A single glutamate sits among the aromatic rings of the site we are looking at, the only acidic side chain in a patch of phenylalanines, tyrosines and a tryptophan, with arginines nearby. The target is a bacterial 5-oxoprolinase subunit B family protein, and our binder is a nanobody. Nothing here is measured: structures and binding effects alike are computed predictions.

Here is the target: MAVVYDGPDLAEVAGQTGLSEAEVVAAHTATPWRVAFGGFAPGFAYLVGGDPRLRVPRRAEPRTTVPAGSVGLAGEFSGVYPRASPGGWQLIGRTDVVLWDLDREPPALLAAGATVRFVAVPA

And here is the starting nanobody: QVQLVESGGGLVQAGGSLRLSCAASGSLSNVVLMGWYRQAPGKQREVVATSYIGLPPEYADSVKGRFTISRDNDKNTVDLQMNNLKPEDTADYYCRAIELVGVDGPEDYWGQGTQVTVSS

Predicted complex (target, then binder):
């Protein structure tokens, strides 16, 4: 999955983890993530198995609107917001991949047990 | 307020068995993980076994083939059957649960721990 790592919380995540922003991106992209389960919204998948250094708390105050395609971290999870919604995950990047499409079978791109690899791309 | 309560710890001889149990003291809905972690004196807490709702159980390499996690999603309980115990399994064992709450979760719960001592 191609990601532009220009999320509004990337610097804060770097500070909380003791990593540079480049090291956060390297850690997020270095290993495949696994879809553990879905929830929150159609097409949202909770990803596990990432680098344990990326564990950060949710934001104290959620954003009222998180853009579609936002890539976030919360606890041991990563995930991608399938559409604009409220959300408290720390946002490290964005993707143009469509996570939920009623014209697909199944509509969700990310199914339980699937593997996701993130790839950093320029804006 | 939900609390996780562990039981079944104790002193056992090497090669023996114990079964740990963990139950929530309140109502949890939409629990997506239950698991067991351990911490030996002077060491960092480490994962022993995890049961994510959408994945098969996963185990630390040091316990594979000896420990079995089992989970009852209706009762929000999780057990750890520990066989062929070794002195290096001596630790405080902690139950963990993750619940999806609020807009996008997750919420993390930990038990108080139960001591396991394996004598040589």
């Amino acid at each position: 999955m191609a990601v532009v790592y220009d999320g509004p919380d990337l610097a804060e995540v770097a500070g909380q983890t003791g990593l540079s922003e480049a090291e956060v991106v390297a850690a997020h992209t270095a290993t495949p993530w696994r879809v553990a389960f879905g929830g929150f919204a159609p097409g949202f998948a909770y990803l596990v198995g990432g680098d344990p250094r990326l564990r950060v708390p949710r934001r104290a105050e959620p954003r009222t609107t998180v853009p579609a395609g936002s890539v976030g971290l919360a606890g041991e999870f990563s995930g991608v917001y399938p559409r604009a919604s409220p959300g408290g995950w720390q946002l490290i990047g964005r993707t143009d991949v469509v996570l939920w499409d009623l014209d697909r079978e199944p509509p969700a791109l990310l199914a339980a047990g699937a593997t996701v690899r993130f790839v950093a791309v320029p804006a | 307020q939900v609390q996780l309560v562990e039981s079944g710890g104790g002193l056992v001889q090497a090669g023996g068995s114990l079964r740990l149990s963990c139950a929530a003291s309140g109502s949890l809905s939409n629990v997506v993980l239950m698991g067991w972690y351990r911490q030996a004196p002077g060491k960092q807490r480490e994962v022993v076994a995890t049961s994510y709702i959408g994945l098969p159980p996963e185990y630390a390499d040091s316990v594979k083939g000896r420990f079995t996690i089992s989970r009852d999603n209706d009762k929000n309980t999780v057990d750890l059957q520990m066989n062929n115990l070794k002195p290096e399994d001596t630790a405080d064992y902690y139950c963990r649960a993750i619940e999806l709450v609020g807009v996008d979760g997750p919420e993390d719960y930990w038990g108080q721990g139960t001591q396991v001592t394996v004598s040589s």

Numbering runs sequentially along each chain, not by an antibody scheme. That glutamate is the target's Glu76, and the binder meets it with Tyr52 from CDR2 and Arg96 from CDR3. Further along CDR3, hydrophobic side chains lie against the target's rings, and Asp104 pairs with the target's Arg58. Each design is made from the best so far, the incumbent, and compared with it.

What is modeled first is Arg96Ala, in CDR3, and it appears to impair binding. The arginine forms a salt bridge with the target's Glu76, and alanine has neither the charge nor the reach to replace it. That is a plausible cause, though the mutant cannot be placed reliably on the target. We keep the starting design.

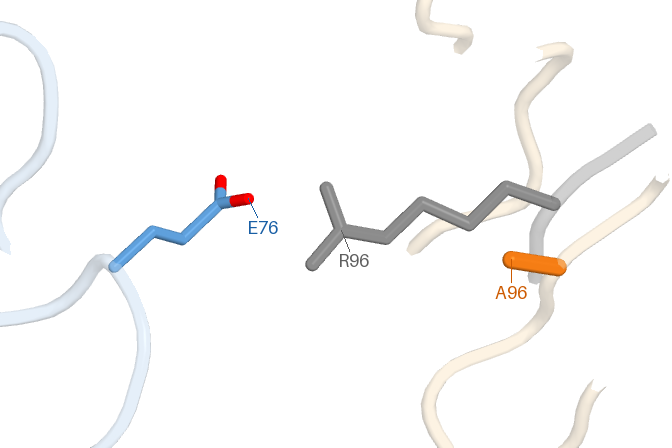
Arg96Ala beside the target's Glu76, with the old side chain gray, the new one orange and the target blue, as in all the close-ups. In every panel, a dashed line is a polar contact in that particular model; the text counts only contacts that most of the models share.

Val32Trp, in CDR1, likely disfavors complex formation. The small valine rests against the target's Phe37. Tryptophan may be too bulky for that space, but with no dependable structure for the mutant, this is only an inference. Valine stays.

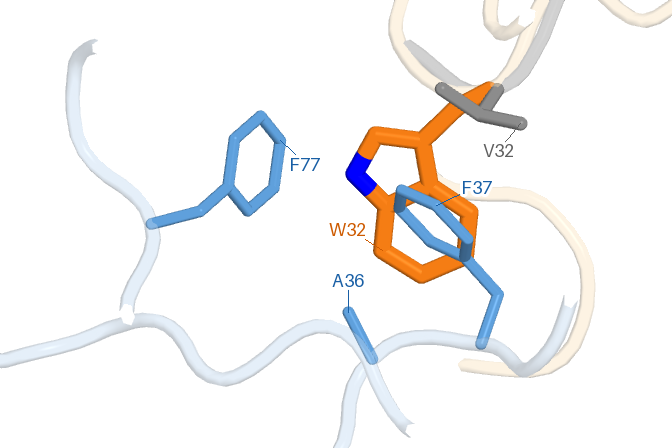
Val32Trp laid onto the earlier pose, with the target's Ala36, Phe37 and Phe77.

Following Ile98Leu, in CDR3, the nanobody is predicted to bind more tightly. Both isomers lie against the target's Phe77, so the contacts alone do not explain the gain. Perhaps moving the branch point away from the backbone lets the side chain fit the ring better. This becomes the incumbent.

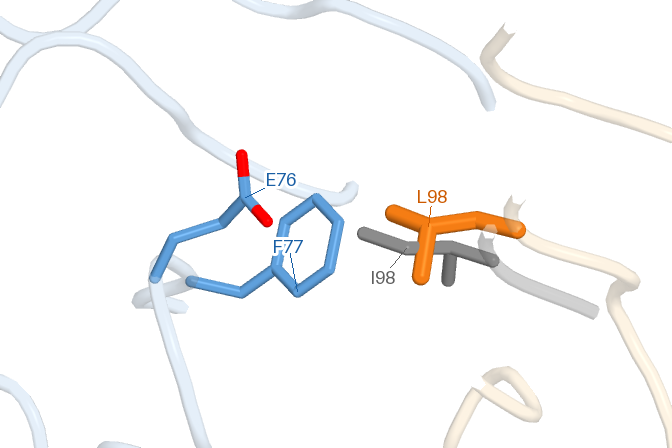
Ile98Leu with the target's Glu76 and Phe77.

Now we model Tyr52Gln in CDR2 with Arg96Met and Leu100Phe in CDR3, and binding appears to suffer greatly. In the incumbent, Tyr52 and Arg96 both engage the target's Glu76, while Leu100 sits against its Phe37 and Tyr46. The mutations remove a ring, remove a charge and enlarge a hydrophobic side chain all at once. No trustworthy pose emerges, and we cannot divide the blame.

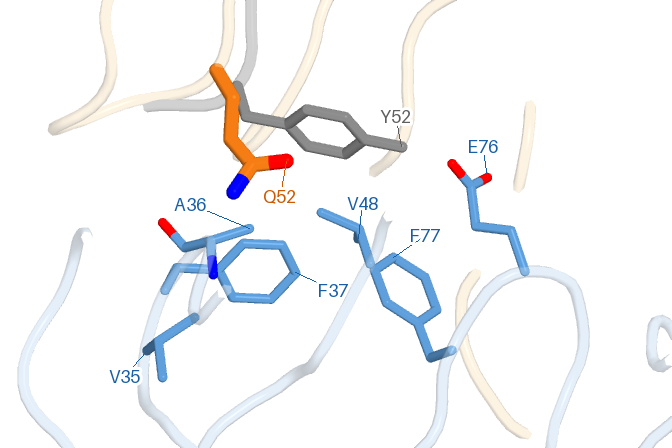
Tyr52Gln laid onto the earlier pose, with the target's Ala36, Phe37, Val48, Glu76 and Phe77.

Together, Val101Ile, Gly102Thr and Gly105Tyr, all in CDR3, likely favor complex formation by a large margin. Position 101 makes no lasting contact before or after, and Thr102 only grazes the target's Phe40. At 105, a glycine that hardly reached the target gives way to a ring lying against its Arg58, Ala74, Gly75, Phe77 and Trp89. The binder's Leu55 also picks up the target's Arg34. Filling an aromatic-lined space with tyrosine is the tempting explanation, but this design does not separate the mutations. All three are carried forward.

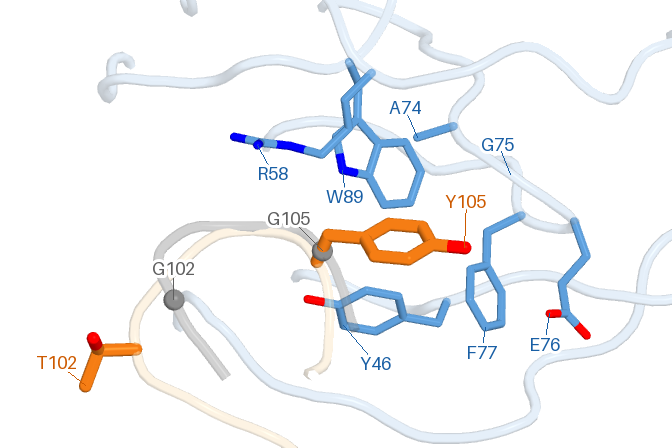
Gly105Tyr and Gly102Thr, with target residues including Arg58, Ala74, Gly75, Phe77 and Trp89.

With Asp104Pro, in CDR3, the nanobody is expected to bind less tightly. Proline still lies against the target's Phe40 and Trp89 and keeps the backbone hydrogen bond to Tyr46. But it loses the salt bridge to Arg58 and the hydrogen bonds to Tyr81, Gly88 and Trp89. Proline has no carboxylate and no backbone NH, which suggests that packing alone is not enough here.

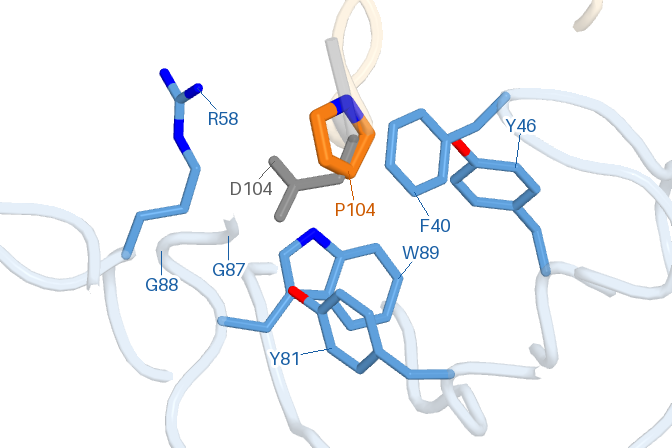
Asp104Pro among the target's Phe40, Tyr46, Arg58, Tyr81, Gly88 and Trp89.

The mutation modeled next is Tyr52His, in CDR2, and it appears to impair binding severely. Tyrosine spreads over the target's Ala36, Phe37, Val48 and Phe77 while hydrogen bonding to Glu76. Histidine retains only Ala36. Its smaller, more polar ring presumably cannot both cover the hydrophobic patch and reach the glutamate.

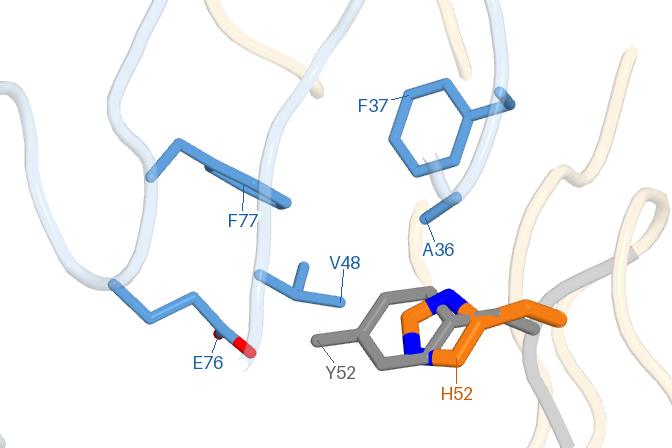
Tyr52His with the target's Ala36, Phe37, Val48, Glu76 and Phe77.

Glu58Asn, also in CDR2, likely leaves complex formation about where it was. The glutamate's salt bridge to the target's Arg34 disappears, and asparagine finds no stable partner. A salt bridge can cost about as much in lost hydration as it returns in attraction, and this may be such a case. The incumbent keeps Glu58.

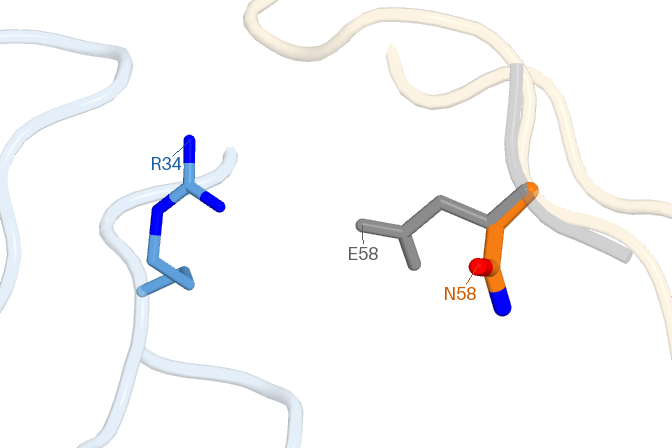
Glu58Asn with the target's Arg34.

Following Leu98Glu, back in CDR3, the predicted hold on the target loosens. Leucine's contact with the target's Phe77 is gone, and the new carboxylate lies close to that of Glu76. We have probably traded a useful hydrophobic contact for repulsion, so leucine remains.

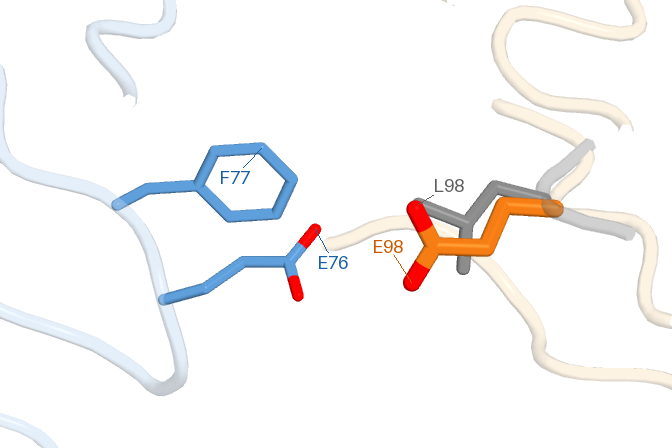
Leu98Glu with the target's Glu76 and Phe77.

This time we model Leu55Val in CDR2 with Leu100Lys and Asp104Trp in CDR3, and binding appears far weaker. Val55 keeps the target's Arg34 but loses Ala36. Lys100 gives up the target's Tyr46, reaching Phe40 and the backbone of Gly38. Trp104 settles against the target's Ala41, Phe44 and Tyr81, without the salt bridge or most of the aspartate's hydrogen bonds. The new contacts seem not to repay the old, though no single mutation can be blamed.

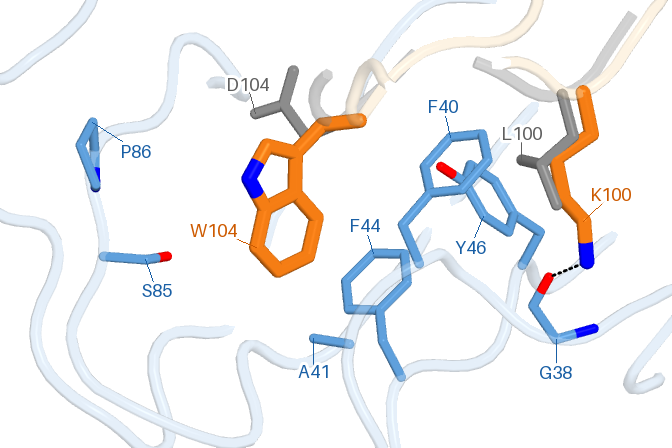
Asp104Trp and Leu100Lys, with target residues including Gly38, Phe40, Ala41, Phe44 and Tyr46.

Gly54Met in CDR2, combined with Arg96Gly and Pro106Asp in CDR3, likely disfavors complex formation strongly. The mutant's placement is uncertain, so we reason from the incumbent. There, Gly54 hydrogen bonds backbone to backbone with the target's Ala36, Arg96 pairs with Glu76, and Pro106 rests on the target's Phe37 and Phe77. Crowding, a lost salt bridge or a charge against those rings could each contribute.

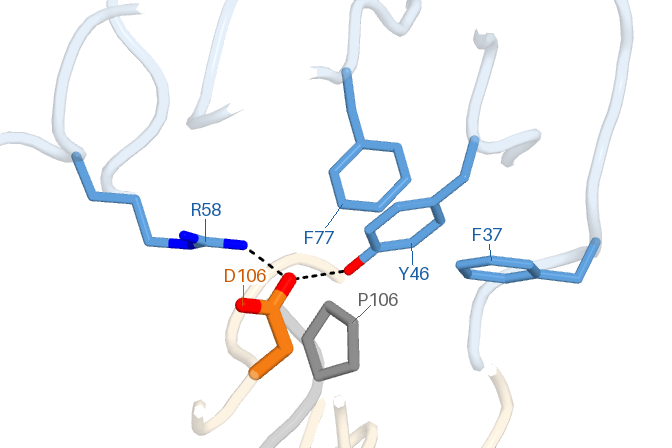
Pro106Asp with the target's Phe37, Tyr46, Arg58 and Phe77.

After Leu100Trp, in CDR3, the nanobody is predicted to bind less tightly. Leucine sits against the target's Phe37 and Tyr46, whereas tryptophan moves over to Gly39 and Phe40. The larger side chain apparently does not fit where leucine does, and its new position seems a poorer one.

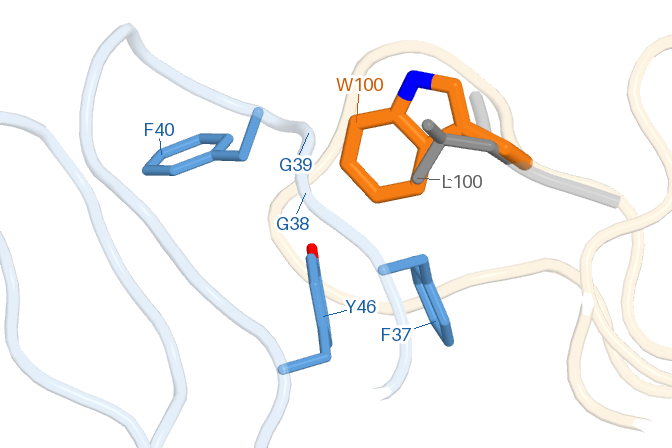
Leu100Trp with the target's Phe37, Gly38, Gly39, Phe40 and Tyr46.

What is modeled in this case is Tyr105Arg, in CDR3, and it appears to weaken binding. Arginine gains a backbone hydrogen bond to the target's Tyr46, but of tyrosine's packing partners it keeps only Arg58, now a like charge. The neighbors shift too: the binder's Leu100 and Val103 gain contacts, while Asp104 loses its hold on the target's Phe40 and Tyr46, and Leu55 leaves Arg34. This single mutation supports the idea that the tyrosine matters, although repulsion may explain part of the loss.

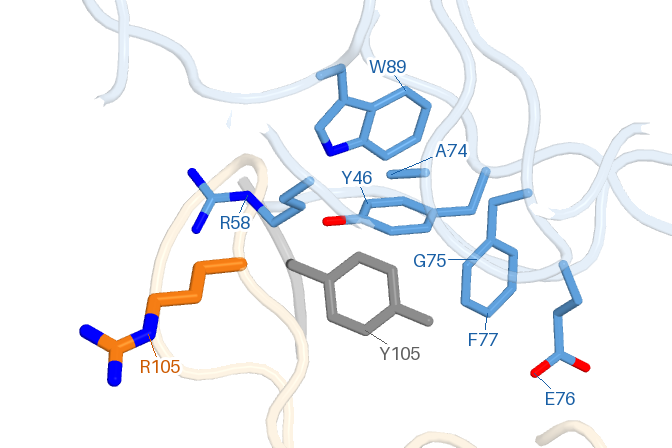
Tyr105Arg with target residues including Tyr46, Arg58, Phe77 and Trp89.

Val103Thr, in CDR3, likely favors complex formation. Both side chains merely brush the target's Phe40 and Tyr46, so the contacts offer no explanation. Threonine keeps valine's shape while swapping a methyl for a hydroxyl, which may suit a position at the edge of the interface. This is our new incumbent.

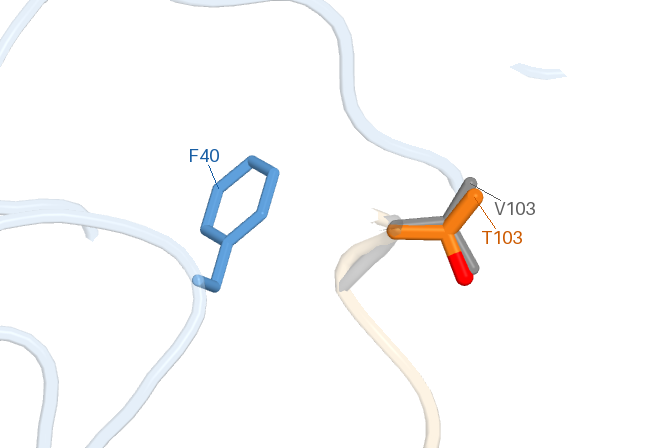
Val103Thr beside the target's Phe40.

Following Thr103Pro, the nanobody is expected to bind less tightly. The light contact shifts from the target's Phe40 and Tyr46 to Arg58, and the binder's Asp104 even gains a hydrogen bond to Trp89. Those changes do not account for the loss; proline may constrain the loop in a way that valine and threonine do not. Threonine stays.

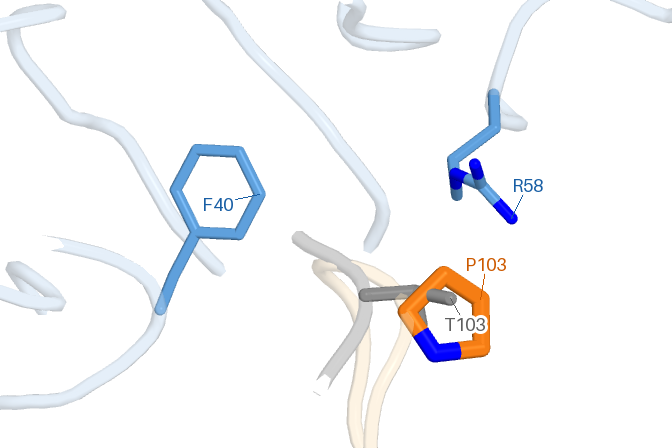
Thr103Pro with the target's Phe40 and Arg58.

The best design overall, then, carries Ile98Leu, Val101Ile, Gly102Thr, Val103Thr and Gly105Tyr. It is predicted to bind far better than the start, and its interface is modeled with confidence.

Here is its sequence: QVQLVESGGGLVQAGGSLRLSCAASGSLSNVVLMGWYRQAPGKQREVVATSYIGLPPEYADSVKGRFTISRDNDKNTVDLQMNNLKPEDTADYYCRALELITTDYPEDYWGQGTQVTVSS

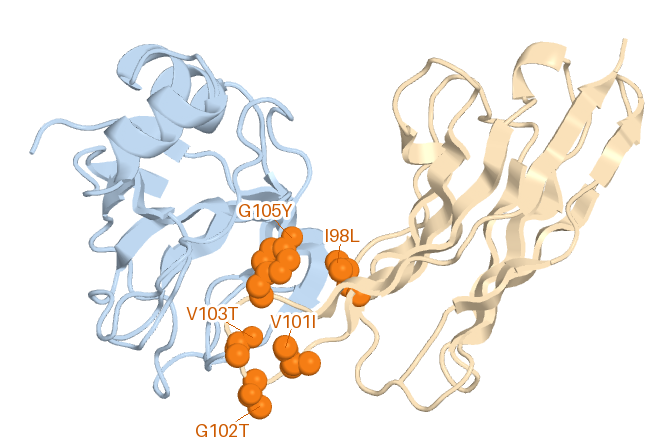
The final complex, with the target pale blue, the binder pale orange and the side chains that differ from the start as orange spheres.

So what does this target want? Around its Glu76 and Phe77, the predictions favor a binder with tyrosine at 52, a positively charged arginine at 96 and leucine at 98. Around its Arg58 and Trp89, they favor aspartate at 104 for the salt bridge and hydrogen bonds, and tyrosine at 105 for broad packing. Against its Phe37, modest aliphatic side chains do better than tryptophan at binder positions 32 and 100. At the margins, threonine is preferred at 103, and the charge at 58 seems dispensable. The binder's Gly54 and Pro106 are sensible to keep, though neither is tested alone.

What the predictions discourage is proline at 103 or 104, a smaller ring at 52, and like charges face to face: an acid at 98 beside the target's Glu76, or a base at 105 beside its Arg58.